# Nanobody substitutions against a Coriobacteriales putative Se/S carrier protein-like domain-containing protein

Target sequence: MAGHKRHLQAVVAFDSTYEALECERVCKERSIPGRLIPTPVAIKADCGLAWAMPPEVRSALEKAAAGNFLPSGIYELEL

Starting nanobody, numbered sequentially along the chain: QVQLVESGGGSVQAGGSLRLSCAASGSGYIILVMGWYRQAPGKQRELVAAIDTDGNTDYADFVKGRFTISRDNAKNTVYLQMNSLKPEDTAVYYCKAIATPYSNRDEVYDYWGQGTQVTVSS

In silico complex, binder last:
């Protein structure tokens, strides 16, 4: 695998842009690691934005989502 | 880099209307999403409305039905039509853009305007 570093990431998909933006807001507010990315082509989602994070913070993300935003799915991908 | 300039804020009485504008400029980026946030003194910034490149819109529950987000693709500008304003809508309104650079299409970046004050008196 010449010249590329790829890391396993948890990628949160959404049904709407509002949900993606709320995920970013809440995670930044609570210092949960992660970032928005363009939704990977491998993920079928209605929203073109996804949230990528280290897999080990998934439980923290799921706690933050309750009452704040609604993931449509969470996938593990090498990015 | 993307620069955002808001305009259209001001003071109105309850029940009045305002139209906010946000013009985006810059090169080397594709803007994926534009939206409006607001922040009242002592409160956290909250999402108001967003619009994507396909024209899909989303609204916070507290403003649904009173505000309409729209865009003019030719001007790279988004608008927030605010009707039936209430004193609770008093805040600084910020435009946000999420953009991806041509040089690294695997990432997106947030850009913020300077904010425009909206004041609604009873």
């Amino acid at each position: 695998m010449a010249g590329h570093k790829r890391h396993l990431q948890a990628v949160v998909a959404f049904d709407s842009t509002y949900e993606a933006l709320e995920c970013e807001r809440v995670c930044k507010e609570r210092s949960i690691p992660g970032r928005l990315i363009p939704t990977p082509v491998a993920i079928k989602a209605d929203c073109g934005l996804a949230w990528a994070m280290p897999p080990e913070v998934r439980s923290a993300l799921e706690k933050a989502a309750a009452g704040n935003f609604l993931p449509s799915g969470i996938y593990e991908l090498e990015l | 880099q993307v620069q955002l300039v808001e305009s259209g804020g001001g003071s109105v009485q309850a029940g009045g209307s305002l139209r906010l504008s946000c013009a985006a400029s810059g090169s080397g980026y594709i803007i994926l999403v534009m939206g409006w946030y607001r922040q009242a003194p002592g409160k956290q910034r909250e999402l108001v409305a967003a619009i994507d490149t396909d024209g899909n819109t989303d609204y916070a529950d507290f403003v649904k039905g009173r505000f309409t987000i729209s865009r003019d693709n030719a001007k790279n500008t988004v608008y927030l039509q605010m009707n039936s304003l209430k004193p609770e809508d008093t805040a600084v309104y910020y435009c946000k853009a999420i953009a991806t650079p041509y040089s690294n299409r695997d990432e997106v970046y947030d850009y913020w305007g300077q904010g425009t004050q909206v004041t609604v008196s009873s």

All structures and changes in binding described here were computed, not measured.

## V33W + D52N + D58Y

The mutant V33W + D52N + D58Y was predicted to bind far worse than the starting design. In the nanobody, CDR1 residue V33 had rested against target T17 and L49. In CDR2, D52 had grazed T17, while D58 lay against Y18 and hydrogen-bonded to the backbone of T17 and Y18. The mutant had no reliable placement on the target, and no single substitution could be blamed.

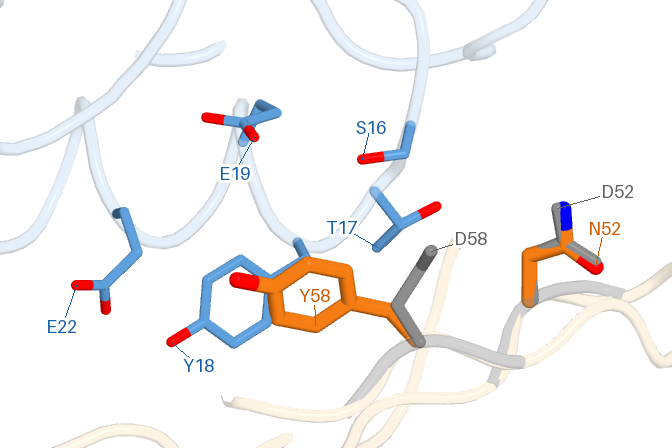
D58Y and D52N overlaid on the earlier pose near target S16, T17 and Y18, with old side chains gray, new ones orange and target residues blue. Dashes in these pictures mark polar contacts in a single prediction; a bond that most other predictions lack is treated as absent in the text.

## V33Q

V33Q was expected to reduce affinity sharply, and its binding mode was uncertain. Glutamine is longer and more polar than valine, which probably suited it poorly to the space beside target T17 and L49.

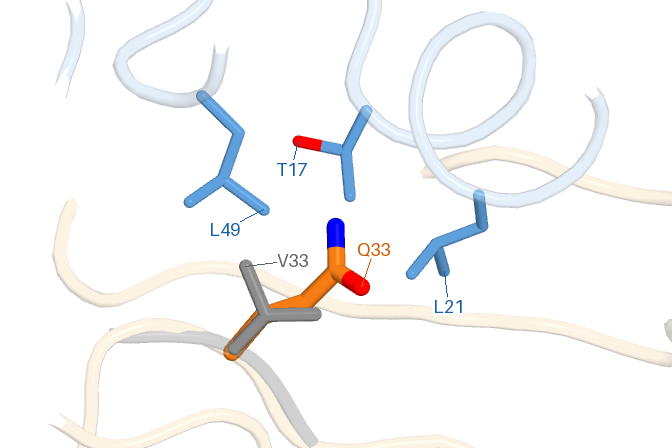
V33Q superposed on the earlier pose, with target T17, L21 and L49.

## V33W

Alone, V33W was predicted to be strongly deleterious. Valine's contacts with target T17 and L49 gave way to no dependable arrangement. Tryptophan is largely hydrophobic, so the likelier problem was bulk.

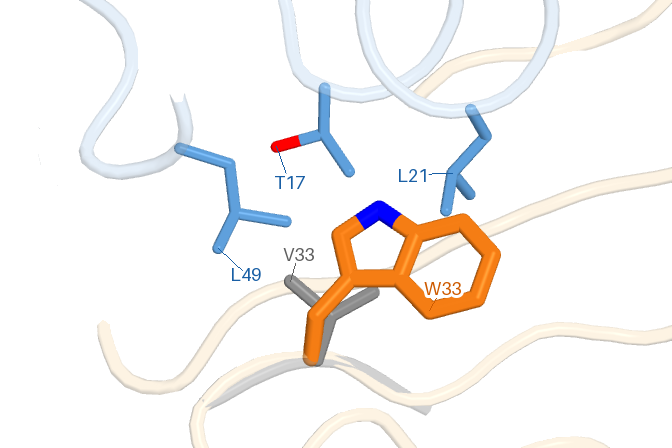
V33W overlaid on the earlier pose beside target T17, L21 and L49.

## V33S + Y59F + I98T

V33S + Y59F + I98T was predicted to bind much more weakly. V33 and CDR3 residue I98 had both touched target L49, whereas Y59 in CDR2 only brushed Y18. No convincing complex emerged. Two new hydroxyls beside a leucine may have been costly, though the substitutions were not tested separately.

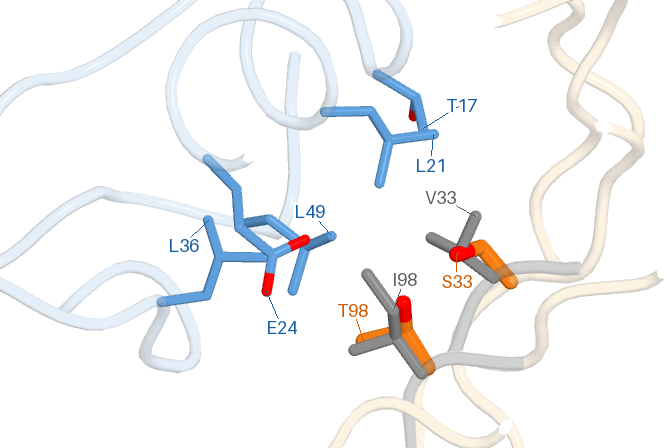
I98T and V33S on the earlier pose, near target T17, L21, L36 and L49.

## Y102E

Y102E was expected to enhance affinity and became the incumbent. Neither tyrosine nor glutamate at this CDR3 position kept up contact with the target, so the contacts did not explain the gain.

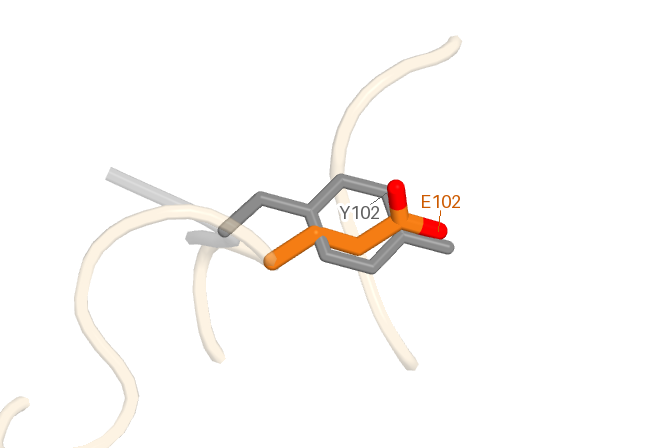
Y102E, with no target residue near enough to show.

## Y59N

Y59N was predicted to be beneficial and was carried forward. Asparagine, like tyrosine before it, only skimmed target Y18, but nanobody framework residue L47 gained a contact with target E22. The smaller side chain may have let the neighboring surface settle differently against that helix.

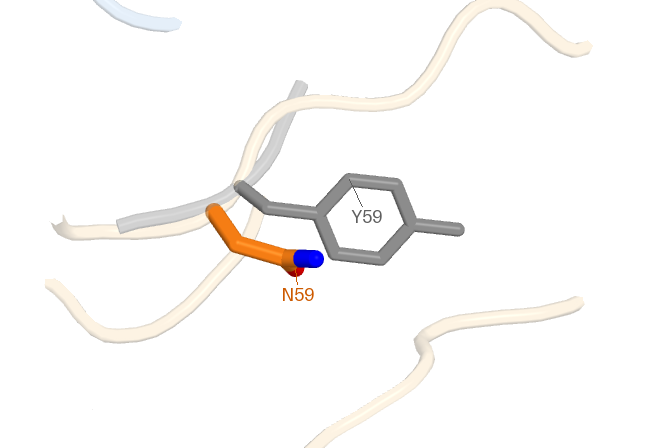
Y59N, with no target residue within drawing range.

## I98V

The I98V mutant was predicted to bind better and took over as the incumbent. Isoleucine had touched target L21 and L49, while valine touched L36 and L49. Losing a methylene kept the position hydrophobic and perhaps improved its fit against the two strand leucines.

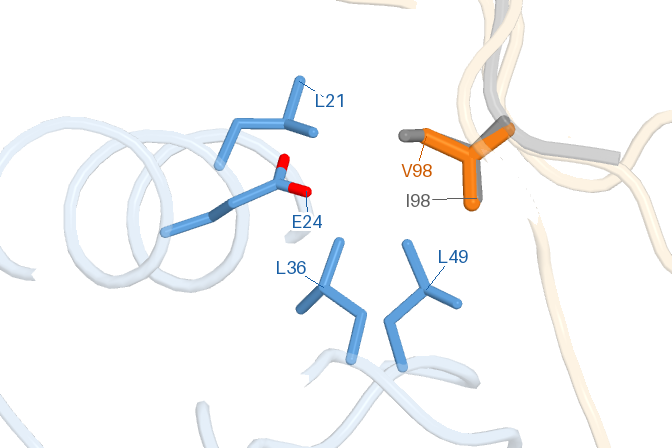
I98V among target L21, E24, L36 and L49.

## D106L

D106L was expected to hurt binding and was dropped. Both side chains at this CDR3 position made only glancing contact with target I37 and P38. Leucine thus gained no real packing, although the contacts left the loss itself unexplained.

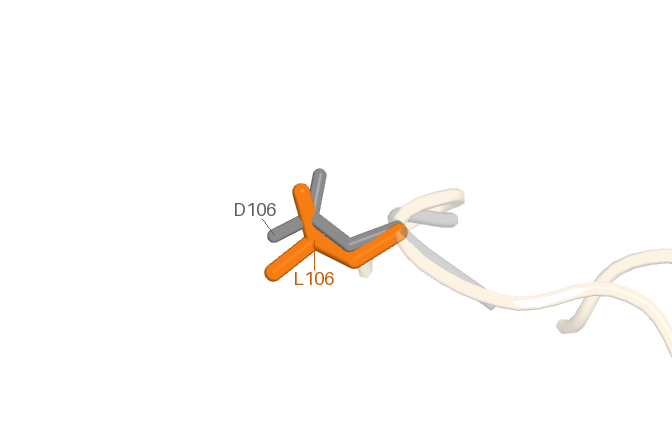
D106L, with no target residue close enough to appear.

## N104D

N104D was predicted to be roughly neutral, and the incumbent stayed. This CDR3 position had no lasting contact with the target before or after, consistent with its tolerating a new charge.

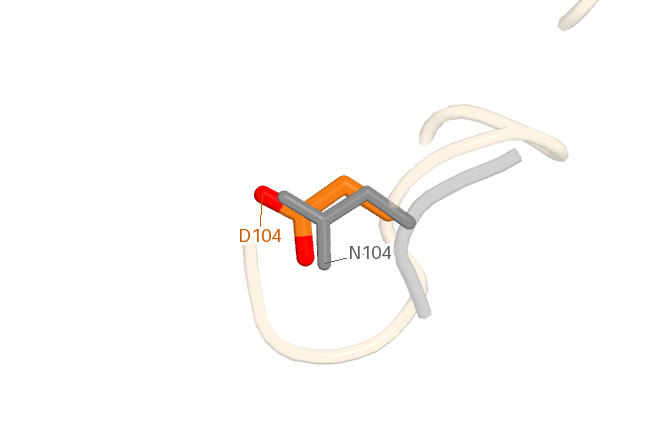
N104D, shown without target residues because none lay close enough.

## D58F

D58F was predicted to bind far more weakly. The incumbent's aspartate lay against target Y18, but phenylalanine gave no trustworthy pose, let alone ring stacking. Target S16, T17 and Y18 sit where a helix begins, and the exposed backbone amides at such sites often favor a short acidic partner.

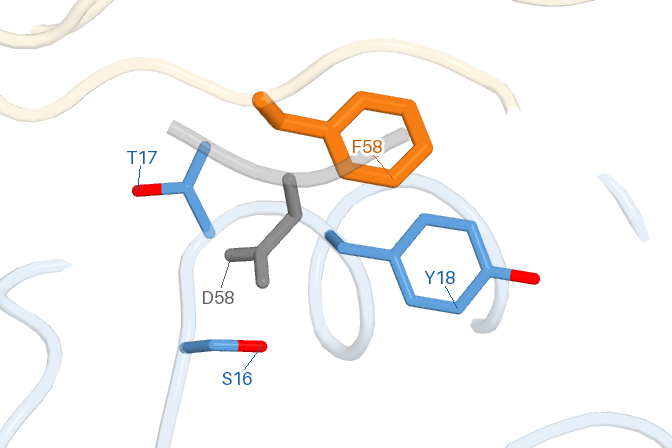
D58F beside target S16, T17 and Y18.

## D52T

D52T was expected to reduce affinity greatly, leaving the nanobody's position unresolved. D52 had only lightly touched target T17, too little to account for the loss. Its charge, or a role in shaping CDR2, may have mattered.

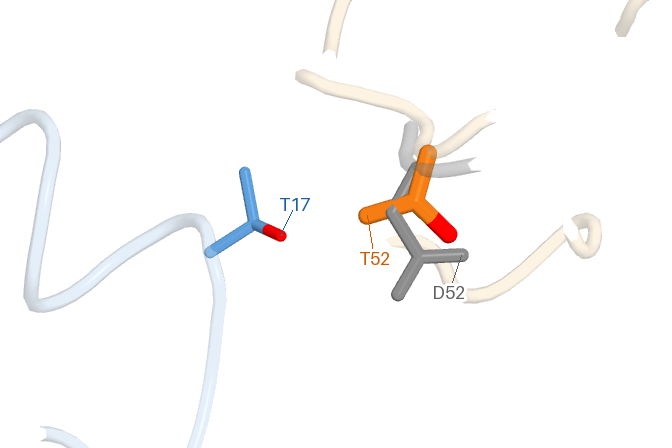
D52T superposed on the earlier pose near target T17.

## K96Y + E107L + V108F

The CDR3 mutant K96Y + E107L + V108F was predicted to bind much worse. K96 had formed a salt bridge with target E24, E107 had grazed P38, and V108 had nestled against L36, I37 and P38. No credible complex was found. Removing the positive charge and crowding the strand were both plausible causes.

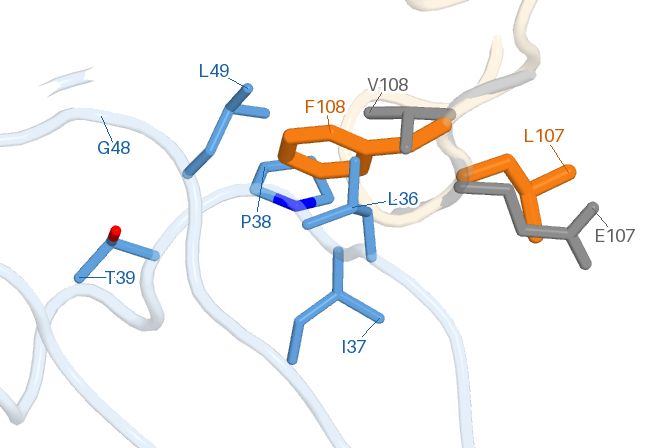
V108F and E107L on the earlier pose, with target L36, I37, P38 and L49.

## D52Q

D52Q was predicted to be highly deleterious, with no well-defined binding mode. Again, the faint contact between D52 and target T17 explained little. Glutamine and threonine differ in shape but both lack a charge, which hinted that the carboxylate was important.

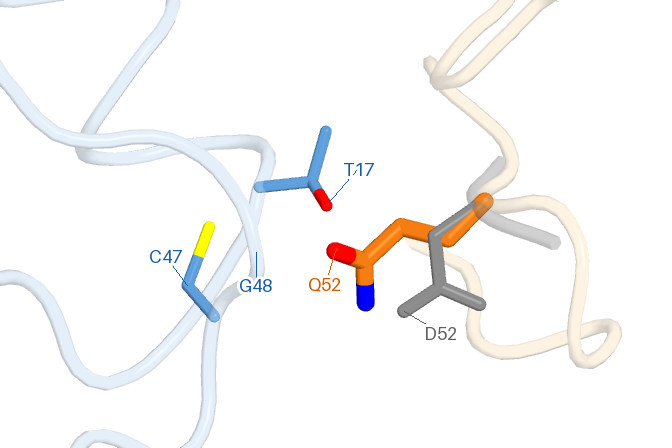
D52Q overlaid on the earlier pose near target T17, C47 and G48.

## D52Y + V98I + V108P

D52Y + V98I + V108P was expected to hurt binding severely, and could not be placed with confidence. It removed the aspartate near target T17, restored the less favored isoleucine beside L36 and L49, and put proline against L36, I37 and P38. Any of these could have contributed.

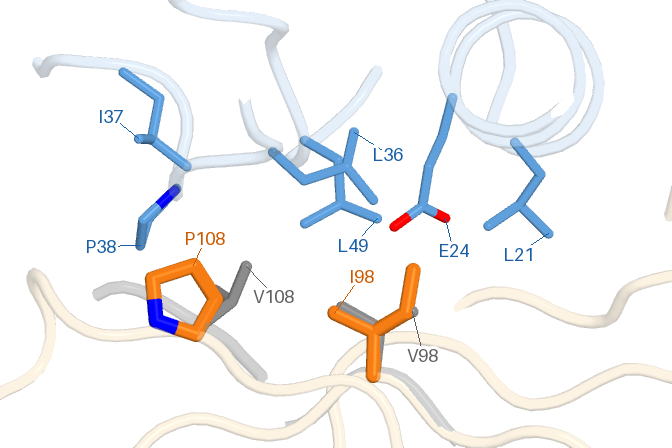
V98I and V108P on the earlier pose, near target L36, I37, P38 and L49.

## L32R + R105H + V108N

L32R + R105H + V108N was predicted to bind far worse. In CDR1, L32 had brushed target L49, whereas arginine lay against P38. Position 105 in CDR3 stayed marginal to P38. N108 retained valine's contacts with L36 and I37 but lost P38. Polar groups may have covered this hydrophobic patch poorly, though their individual effects were unknown.

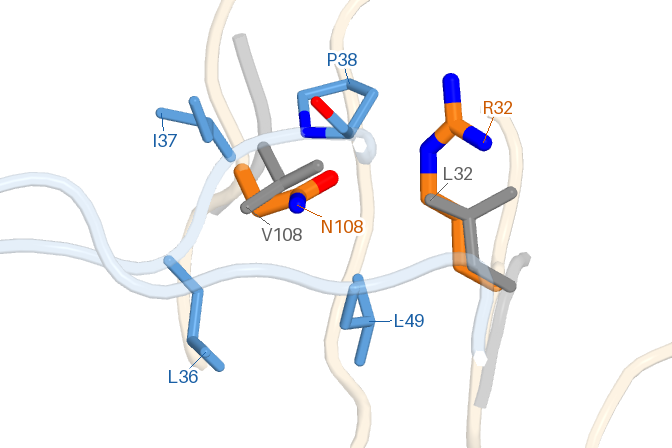
V108N and L32R beside target L36, I37, P38 and L49.

## D58M

D58M was expected to cause a large drop in affinity. Aspartate's contact with target Y18 was replaced by no reliable pose. Even a flexible hydrophobic side chain fared like the aromatic ones, supporting the inference that this site preferred something short and acidic.

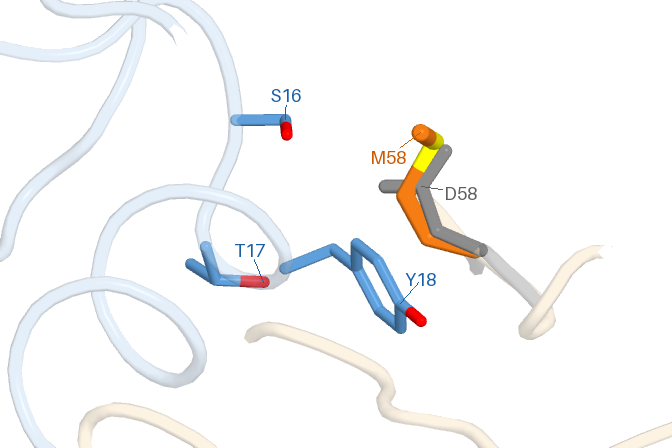
D58M next to target S16, T17 and Y18.

## V33N + V98I + E107S

V33N + V98I + E107S was predicted to bind much more weakly, in an uncertain orientation. In the incumbent, V33 touched target T17, L21 and L49, V98 touched L36 and L49, and E107 just reached P38. An amide among the leucines may have been unfavorable, as suspected for V33Q, but it was not isolated here.

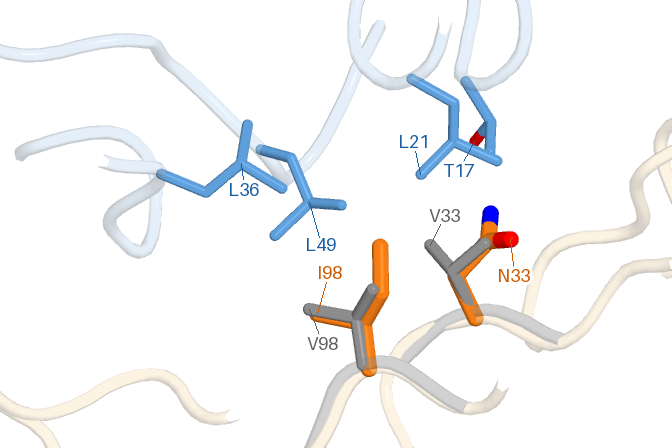
V33N and V98I on the earlier pose, among target T17, L21, L36 and L49.

## N59Y + K96R + V108M

N59Y + K96R + V108M was predicted to be very deleterious and yielded no dependable complex. It reversed the favorable substitution near target Y18, changed the shape of E24's salt-bridge partner, and lengthened the side chain facing L36, I37 and P38. Preserving charge and hydrophobicity was not enough in this combination.

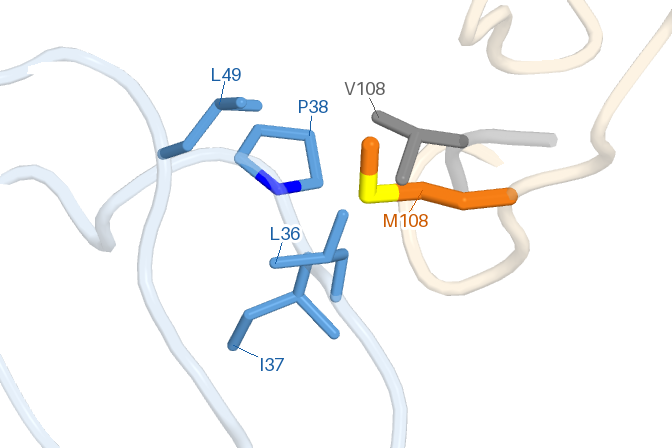
V108M with target L36, I37, P38 and L49.

## V33A + R105P + V108T

V33A + R105P + V108T was predicted to bind far more tightly and became the incumbent. T108 kept valine's contacts with target L36, I37 and P38 and added a hydrogen bond to the L36 backbone. Threonine has nearly the shape of valine, plus a hydroxyl suited to a strand's backbone. P105, like arginine, only skimmed P38.

A33 merely grazed T17 and L49, where valine had pressed against both and L21. Meanwhile, nanobody L32 settled against target P38 and L49, and nanobody A50 gained contact with Y18 as A60 lost it. Alanine may have allowed this repacking, and proline may have stiffened CDR3, but the credit could not be divided.

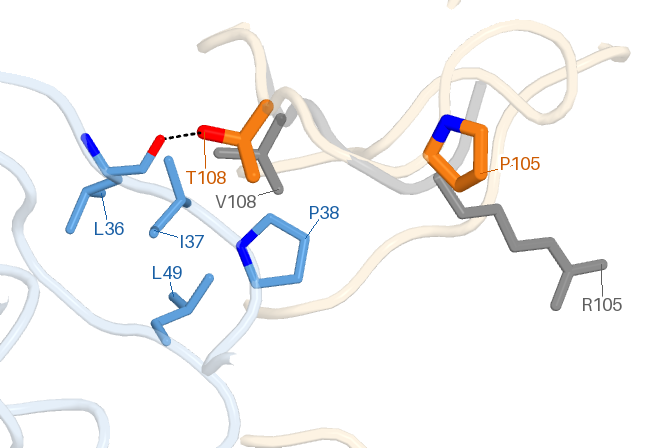
V108T and R105P beside target L36, I37, P38 and L49.

## V33A + Y59N + I98V + Y102E + R105P + V108T

The best design overall carried these six substitutions. It had a confidently modelled interface and was predicted to bind far better than the starting nanobody.

Final sequence: QVQLVESGGGSVQAGGSLRLSCAASGSGYIILAMGWYRQAPGKQRELVAAIDTDGNTDNADFVKGRFTISRDNAKNTVYLQMNSLKPEDTAVYYCKAVATPESNPDETYDYWGQGTQVTVSS

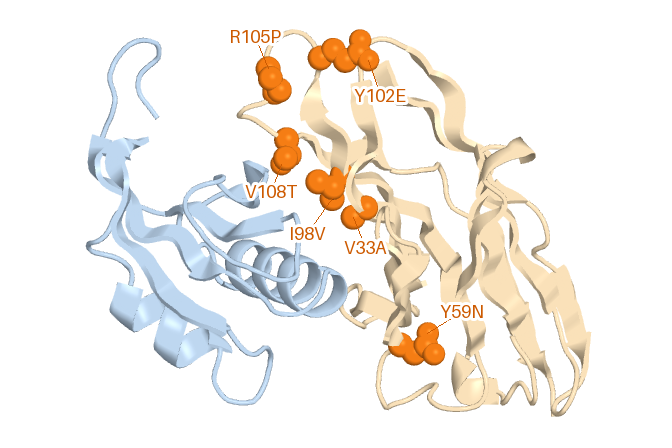
The final complex, with the target pale blue, the nanobody pale orange and the substituted side chains as orange spheres.

On the target's hydrophobic patch of L36, I37, P38 and L49, the predictions favored modest side chains: nanobody L32, V98 and T108, the last also bonding to the backbone. Position 33 did best with small nonpolar residues, and every mutant with a bulky or polar residue there fared badly.

Along the target's helical face, the favored design set nanobody L47 against Y18, L21 and E22, with A50 and D58 also meeting Y18. Nanobody K96 and D110 formed salt bridges with target E24 and K28, respectively, although D110 also lay near the like-charged E24. Framework Q44 hydrogen-bonded to target E29. Of these positions, only 58 was tested alone.

The predictions also favored N59 and E102 over tyrosines, despite little or no direct contact. They argued against replacing D52, putting large hydrophobic residues at 58 or leucine at 106, and, less certainly, altering K96 or enlarging 108.